Engineer: The target is the copper chaperone PCu(A)C from an uncultured Campylobacter species: MIKKSMFIFGLLSSFIFANDIRISDAFAFESPTNSKHGAVFLKIENVGDKDINLIKASSNISDNVELHTHSDENGVIRMIKVDKMTIKAKSSLELKPKHEHIMLLNLKRPITKSTKIQLQLAFDNKSIVTVRNIAIKSR

The starting binder is a nanobody, numbered sequentially along its chain: EVQLVESGGGLVQAGGSLGLSCSASGLTGYYPIFGWYRQAPGKQREFVARILGSDYTDYADTVKGRFTISRDNAKNTVYLQMNSLKPEDTAVYYCSSEDADGNPYWGQGTLVTVSS

Co-folded model of the target and the binder:
Amino acid sequence: MIKKSMFIFGLLSSFIFANDIRISDAFAFESPTNSKHGAVFLKIENVGDKDINLIKASSNISDNVELHTHSDENGVIRMIKVDKMTIKAKSSLELKPKHEHIMLLNLKRPITKSTKIQLQLAFDNKSIVTVRNIAIKSR
Amino acid sequence: EVQLVESGGGLVQAGGSLGLSCSASGLTGYYPIFGWYRQAPGKQREFVARILGSDYTDYADTVKGRFTISRDNAKNTVYLQMNSLKPEDTAVYYCSSEDADGNPYWGQGTLVTVSS
């Protein structure tokens, strides 16, 4: 407990590396009744000096959360699971409709305006970031 | 109320193995993270392992390759399998959890003693 009052505070400020990741513009759409899946869209900013990879996500409304991208082959859009999403140093990645997104498989309930989505993102630099204020939008 | 109860601690010879378990109860809402920490005599509590969701795991460098964290969602139980134990692994091991807001919860700890 003693270190938490003085010396821990100083050591914690030296961990600015863990704060190099910024999440913004998070939203999901309401889902139709009987929809089995949902998606979360957001922006990931890497203000650090090294590339980072998003490698895992977890949510309160799905036990199976996947990272997906879209491919467009001959006018056919396909959703493809990926093992990671790279955010280059000093850059950002926008997860948006018809691009990269976080897929919520087998939703426990349909997404409605009253749904509160809680989401954690894990990166290969050992950071786990909570996504706050996920807006629910109408379709 | 959230309660985390560790078991499986004890005395083991160096090179041996020991399995810890943590029974969780009173979990209302969403608890994305479970973990293990340890505190050796005269030292600060240190991170050992954590699990996000059911299968994303992260380990301290000092235990990587020797320790394995796992979770049984049906039993609300988190495990720490410890292999190739060293005297330096002697510590009180604490189970932990975090809710979605990052609030920590701790168990009472279980003592692991590794003799040379």

Where does it sit?

Analyst: Mainly on target strands carrying Lys56, Ser58, Gln120, Lys126 and Ile128, beside the loop residues Asn60, Lys116, Gln118 and Arg132. All structures and binding effects here are model predictions, not experimental findings.

Engineer: Take the binder replacements Y30W, R50Y and A100G. In CDR1, Tyr30 hydrogen-bonds to the target's Ser58, Gln120 and Ser59 backbone. In CDR2, Arg50 touches Ile128 and bonds to the Lys126 backbone. In CDR3, Ala100 meets Gln118.

Analyst: This variant is predicted to bind better and becomes the current lead. The pose shifts: Trp30 spreads over Ser58, Ser59, Asn60, Gln118 and Gln120, Tyr50 rests on Ile128, and Gly100's backbone bonds to Gln120. The binder's Asp101 gains Lys116 and Gln118, while its Asp55 loses a salt bridge to Lys56. Broad aromatic packing may help, but no replacement is isolated.

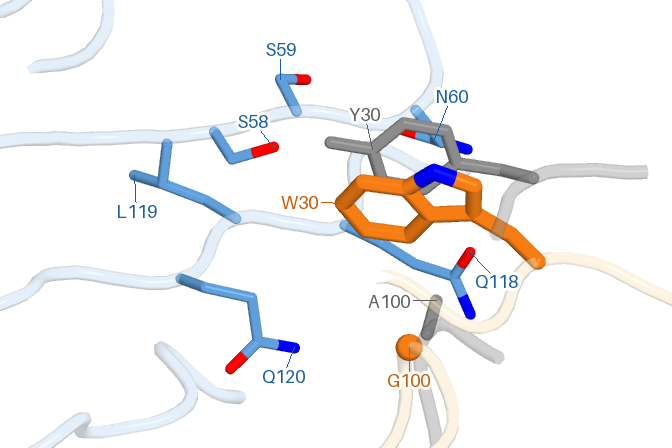
Y30W and A100G near Ser58, Asn60 and Gln120, with old side chains gray, new ones orange and target residues blue. The close-ups each come from a single predicted structure, whose polar contacts are dashed; a bond that most other predictions lack is treated as absent in the text.

Engineer: What about L52H, S96L and D99Q? Leu52 in CDR2 lies against the target's Ser58 and Gln120. In CDR3, Ser96 has no steady contact and Asp99 grazes Gln120.

Analyst: The variant is far inferior by the score, with no reliable pose. Polar histidine may suit that packing position poorly, though either CDR3 replacement could be responsible.

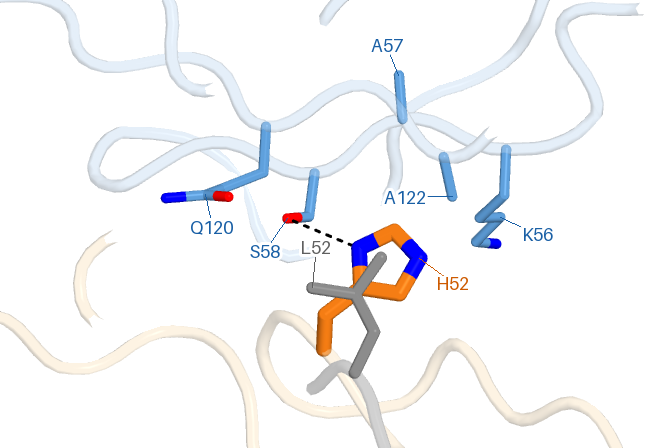
L52H beside the target's Lys56, Ser58 and Gln120.

Engineer: And I33V with L52I? Ile33 in CDR1 touches the target's Gln120 and Ile128, and Leu52 meets Ser58 and Gln120.

Analyst: The pair comes out ahead in the prediction and is carried forward. In a shifted pose, Val33 keeps Ile128, Ile52 contacts Lys56 and Ile128, and Trp30 reaches Leu119. The Gly100 bond and the binder's Asp61 salt bridge to Lys126 disappear. Closer hydrophobic packing around Ile128 may outweigh those losses.

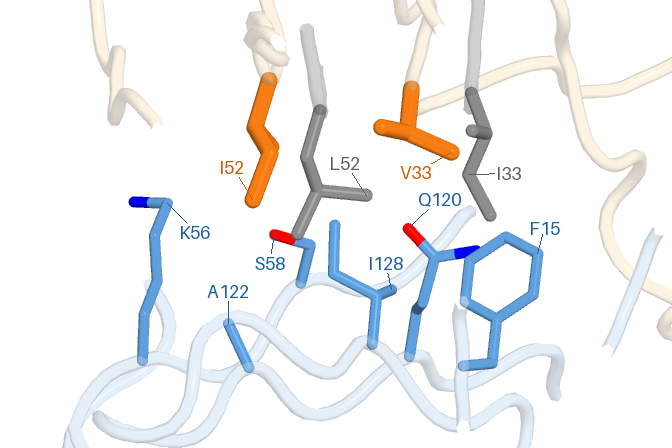
L52I and I33V near the target's Lys56, Gln120 and Ile128.

Engineer: How does Y50I fare? Tyr50 now leans on the target's Lys126 and Ile128.

Analyst: It is expected to be a much weaker binder and has no dependable pose. This lone replacement suggests hydrophobicity is insufficient here: isoleucine probably lacks the ring's reach and flat surface.

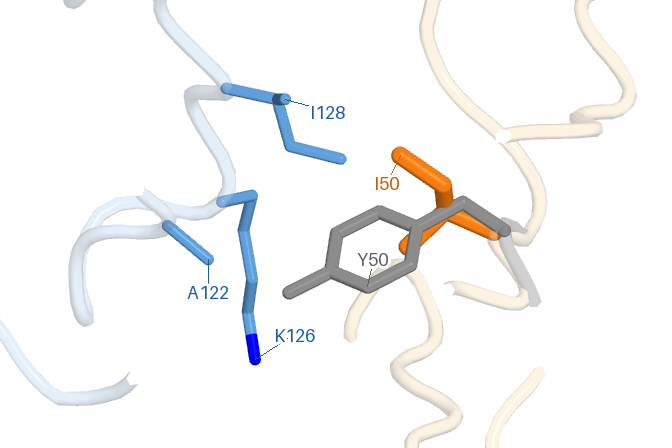
Y50I overlaid on the earlier pose, near Lys126 and Ile128.

Engineer: Consider G102R and Y105F in CDR3. Gly102 brushes the target's Thr130 and Arg132, while Tyr105 makes no lasting contact.

Analyst: That variant is predicted to bind far worse, and its placement is uncertain. Arginine could crowd the loop or repel Arg132, but Phe105 may also contribute.

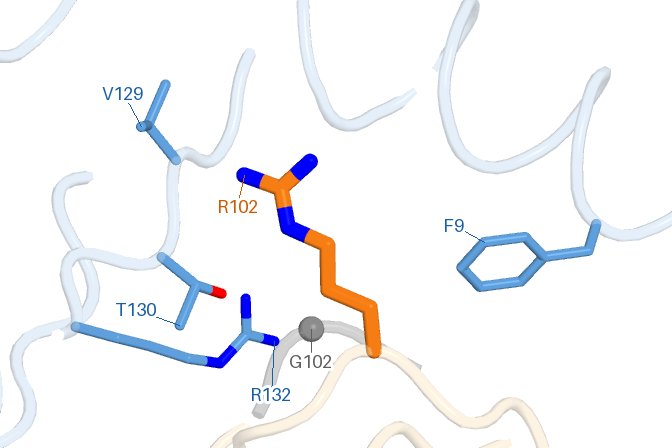
G102R near the target's Thr130 and Arg132.

Engineer: What does P32N do? Pro32 in CDR1 sits against the target's Gln120.

Analyst: It gives a better predicted binder, which becomes the current lead. Asn32 hydrogen-bonds to Ser58 and Gln120, plausibly because its amide offers polar partners that proline's ring cannot. The binder's Glu98 also gains a backbone bond with Gln120, while its Tyr59 loses one with Lys126.

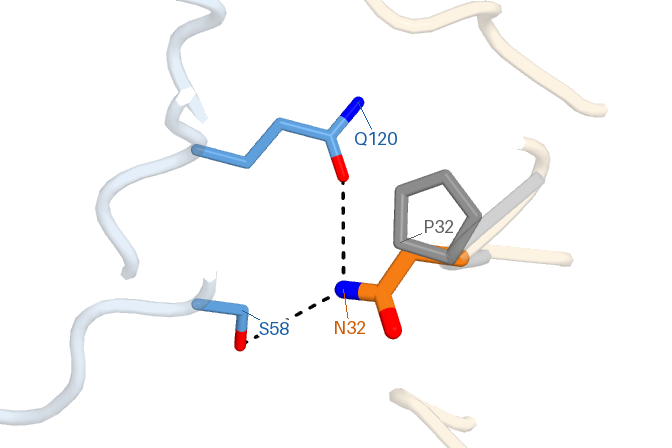
P32N beside the target's Ser58 and Gln120.

Engineer: Suppose we take W30L and Y56E. Trp30 covers the target's Ser58 to Asn60 and Gln118 to Gln120, and Tyr56 in CDR2 lies along Lys56.

Analyst: The variant falls far behind in the prediction, without a trustworthy pose. Glutamate might pair with lysine, but losing both rings probably sacrifices too much packing.

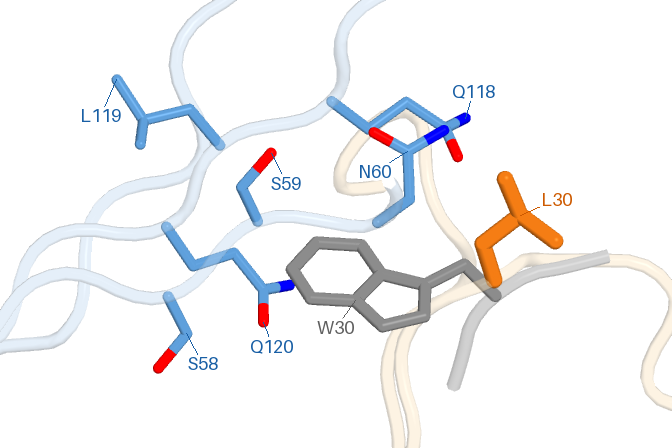
W30L overlaid on the earlier pose, near Ser58, Asn60 and Gln120.

Engineer: And Y56F with D101E? Tyr56 contacts the target's Lys56, while Asp101 forms a salt bridge with Lys116 and a hydrogen bond with Gln118.

Analyst: They are about level by the score, so the current lead stays. Phe56 touches Ile55 and Lys56, and Glu101 keeps both interactions while adding a backbone bond with Arg132. Tyr59's backbone bond returns and Glu98's goes. Preserving the ring and the charge seems to preserve their roles.

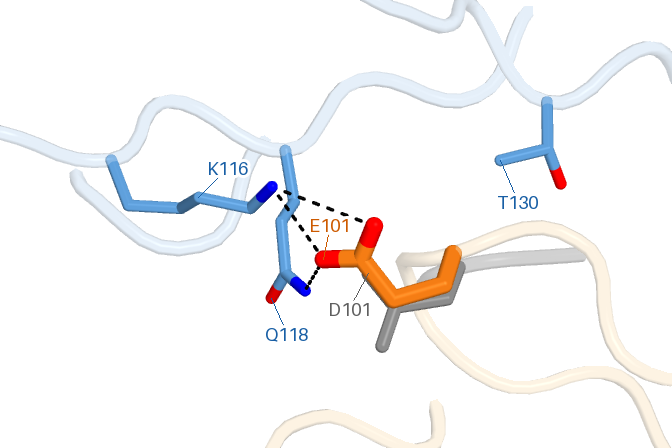
D101E near the target's Lys116 and Gln118.

Engineer: How about W30Y and Y50V? Trp30 spans the target patch around Ser58 and Gln120, and Tyr50 meets Lys126 and Ile128.

Analyst: This is a much poorer predicted binder, with no convincing pose. Tyr30 was workable in the starting design, so suspicion falls more on valine, which resembles the isoleucine tried at position 50.

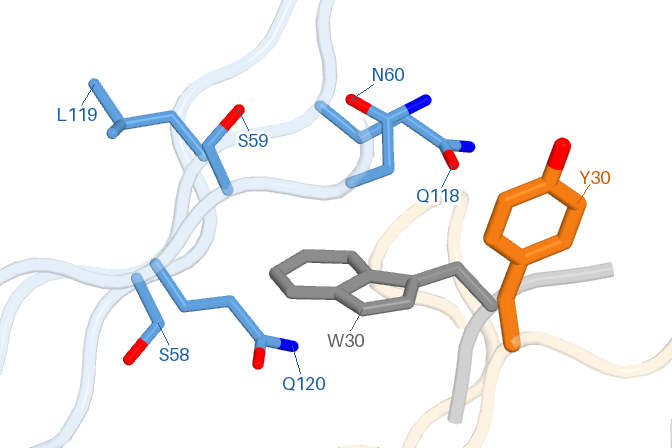
W30Y overlaid on the earlier pose, near Ser58, Gln118 and Gln120.

Engineer: Take W30H, D99N and G100T. Trp30 covers that same patch. Asp99 lightly touches the target's Gln120 and Thr130, and Gly100 skims Gln118 and Thr130.

Analyst: The prediction puts this variant far behind and leaves its pose unresolved. Histidine offers less surface and threonine may crowd the loop, but the three effects cannot be separated.

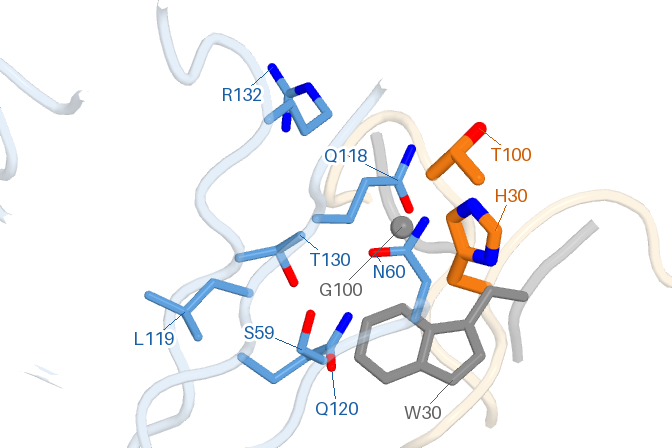
W30H and G100T near the target's Gln118, Gln120 and Thr130.

Engineer: What of Y59F and G102V? Tyr59 in CDR2 only grazes the target's Lys126, as Gly102 does Thr130.

Analyst: The variant is predicted to bind much worse, although it retains a pose. Phe59 and Gly100 make backbone bonds with Lys126 and Arg132 respectively, and Val102 has no steady contact. Trp30 loses Leu119, and Glu98 loses its Gln120 bond. These contacts hardly explain so large a drop.

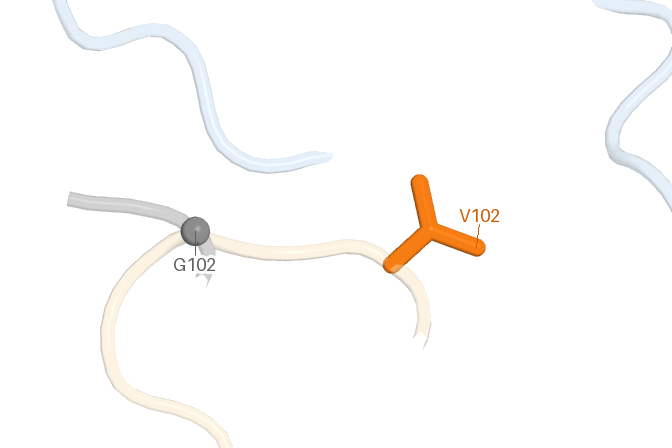
G102V with the old binder overlaid on the new pose and no target residue close enough to draw.

Engineer: And G100P with G102L? Both glycines are just within reach of the target's Thr130, and Gly100 of Gln118 too.

Analyst: A far weaker binder is expected, and no clear pose emerges. CDR3 may need glycine's small size or backbone freedom, though neither position is changed alone.

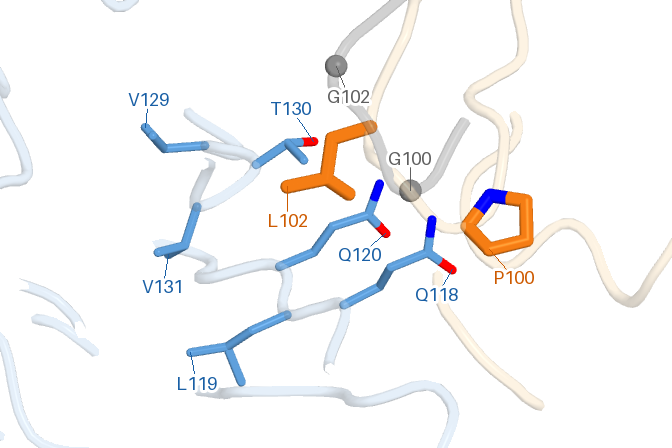
G102L and G100P overlaid on the earlier pose, near Gln118, Gln120 and Thr130.

Engineer: Consider N32S, Y50D and Y56D. Asn32 bonds to the target's Ser58 and Gln120, Tyr50 touches Lys126 and Ile128, and Tyr56 touches Lys56.

Analyst: By the score it is greatly inferior, with no settled pose. Short acids probably cannot replace ring packing even beside lysines, and serine may fall short of asparagine's partners.

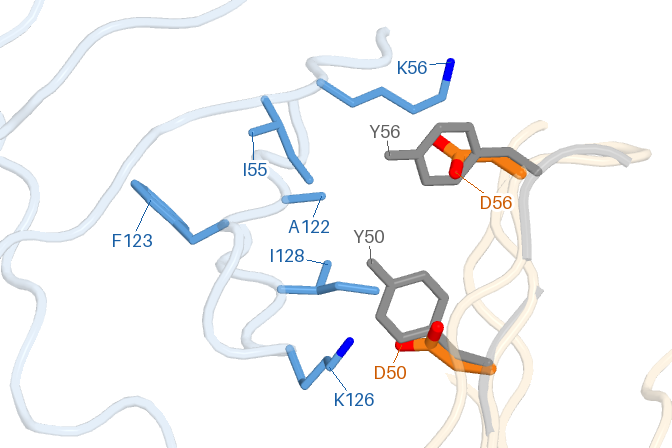
Y50D and Y56D overlaid on the earlier pose, near Lys56, Lys126 and Ile128.

Engineer: What about N32D, V33D and Y56R? The old residues meet the target's Ser58 and Gln120, Ile128, and Lys56, respectively.

Analyst: This variant comes out far behind in the prediction and cannot be placed reliably. Asp32 loses the amide donor, Asp33 puts charge by hydrophobic Ile128, and Arg56 may repel Lys56. Any could contribute.

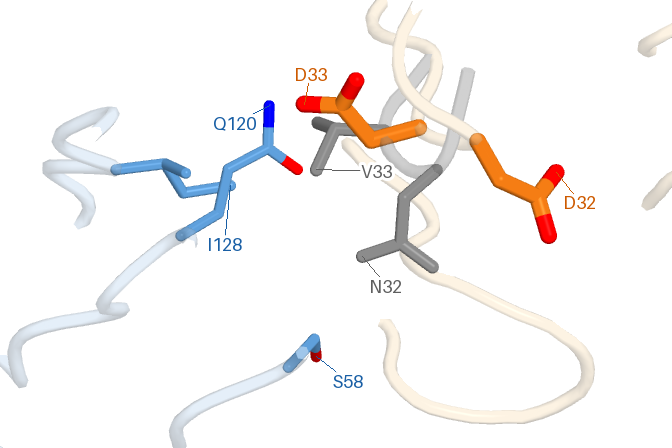
N32D and V33D overlaid on the earlier pose, near Ser58, Gln120 and Ile128.

Engineer: And Y50L with Y56L? Tyr50 rests on the target's Lys126 and Ile128, and Tyr56 on Lys56.

Analyst: The result is a far poorer predicted binder. In a shifted pose, Leu50 keeps only Ile128 and Leu56 keeps Lys56. The binder's framework Phe47 loses Lys126, and Glu98 loses its Gln120 bond. Flat rings may cover the lysines' carbon chains better than leucines do.

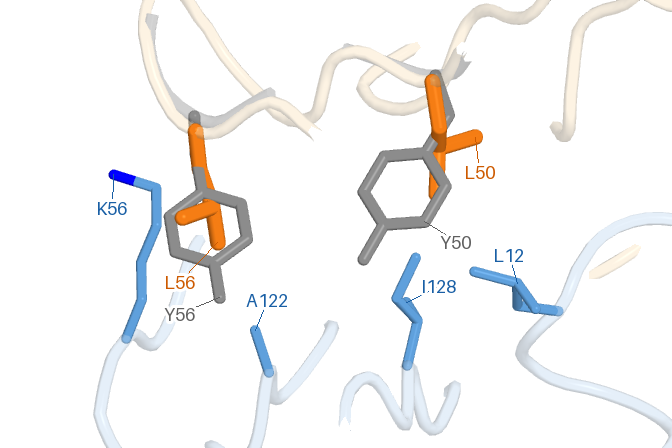
Y50L and Y56L near Lys56 and Ile128, with the old binder overlaid on the new pose.

Engineer: Which design is best overall?

Analyst: The one carrying Y30W, P32N, I33V, R50Y, L52I and A100G. It is predicted to bind far better than the start, with a confidently modelled interface: EVQLVESGGGLVQAGGSLGLSCSASGLTGWYNVFGWYRQAPGKQREFVAYIIGSDYTDYADTVKGRFTISRDNAKNTVYLQMNSLKPEDTAVYYCSSEDGDGNPYWGQGTLVTVSS

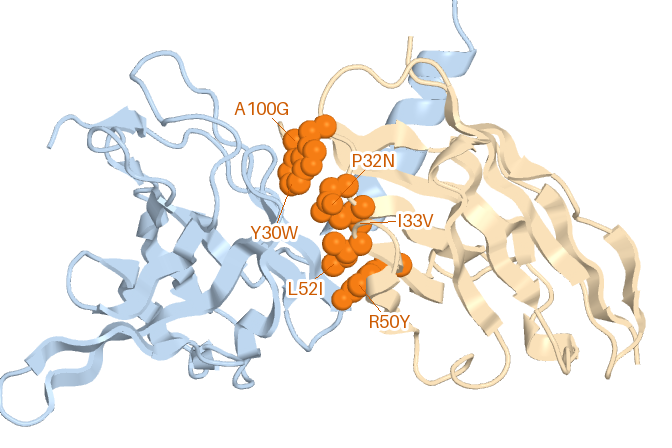
The final complex, with the target pale blue, the binder pale orange and changed side chains as orange spheres.

Engineer: What does this target want from a binder?

Analyst: The predictions favor tryptophan at binder position 30 across the Ser58 to Gln120 patch, with Asn32 supplying hydrogen bonds beside it. They favor Val33, Tyr50 and Ile52 around the target's Ile128, and an aromatic residue at 56 against Lys56. At the edges, the binder's Phe47 and Asp58 meet Lys126, Glu98 contacts Phe15, Gln120 and Thr130, and an acid at 101 pairs with Lys116.

They disfavor trading the rings for aliphatic or charged side chains, and enlarging Gly100 or Gly102. The evidence is clearest for Asn32 and Tyr50, since the other preferences rest on combined replacements or modelled contacts.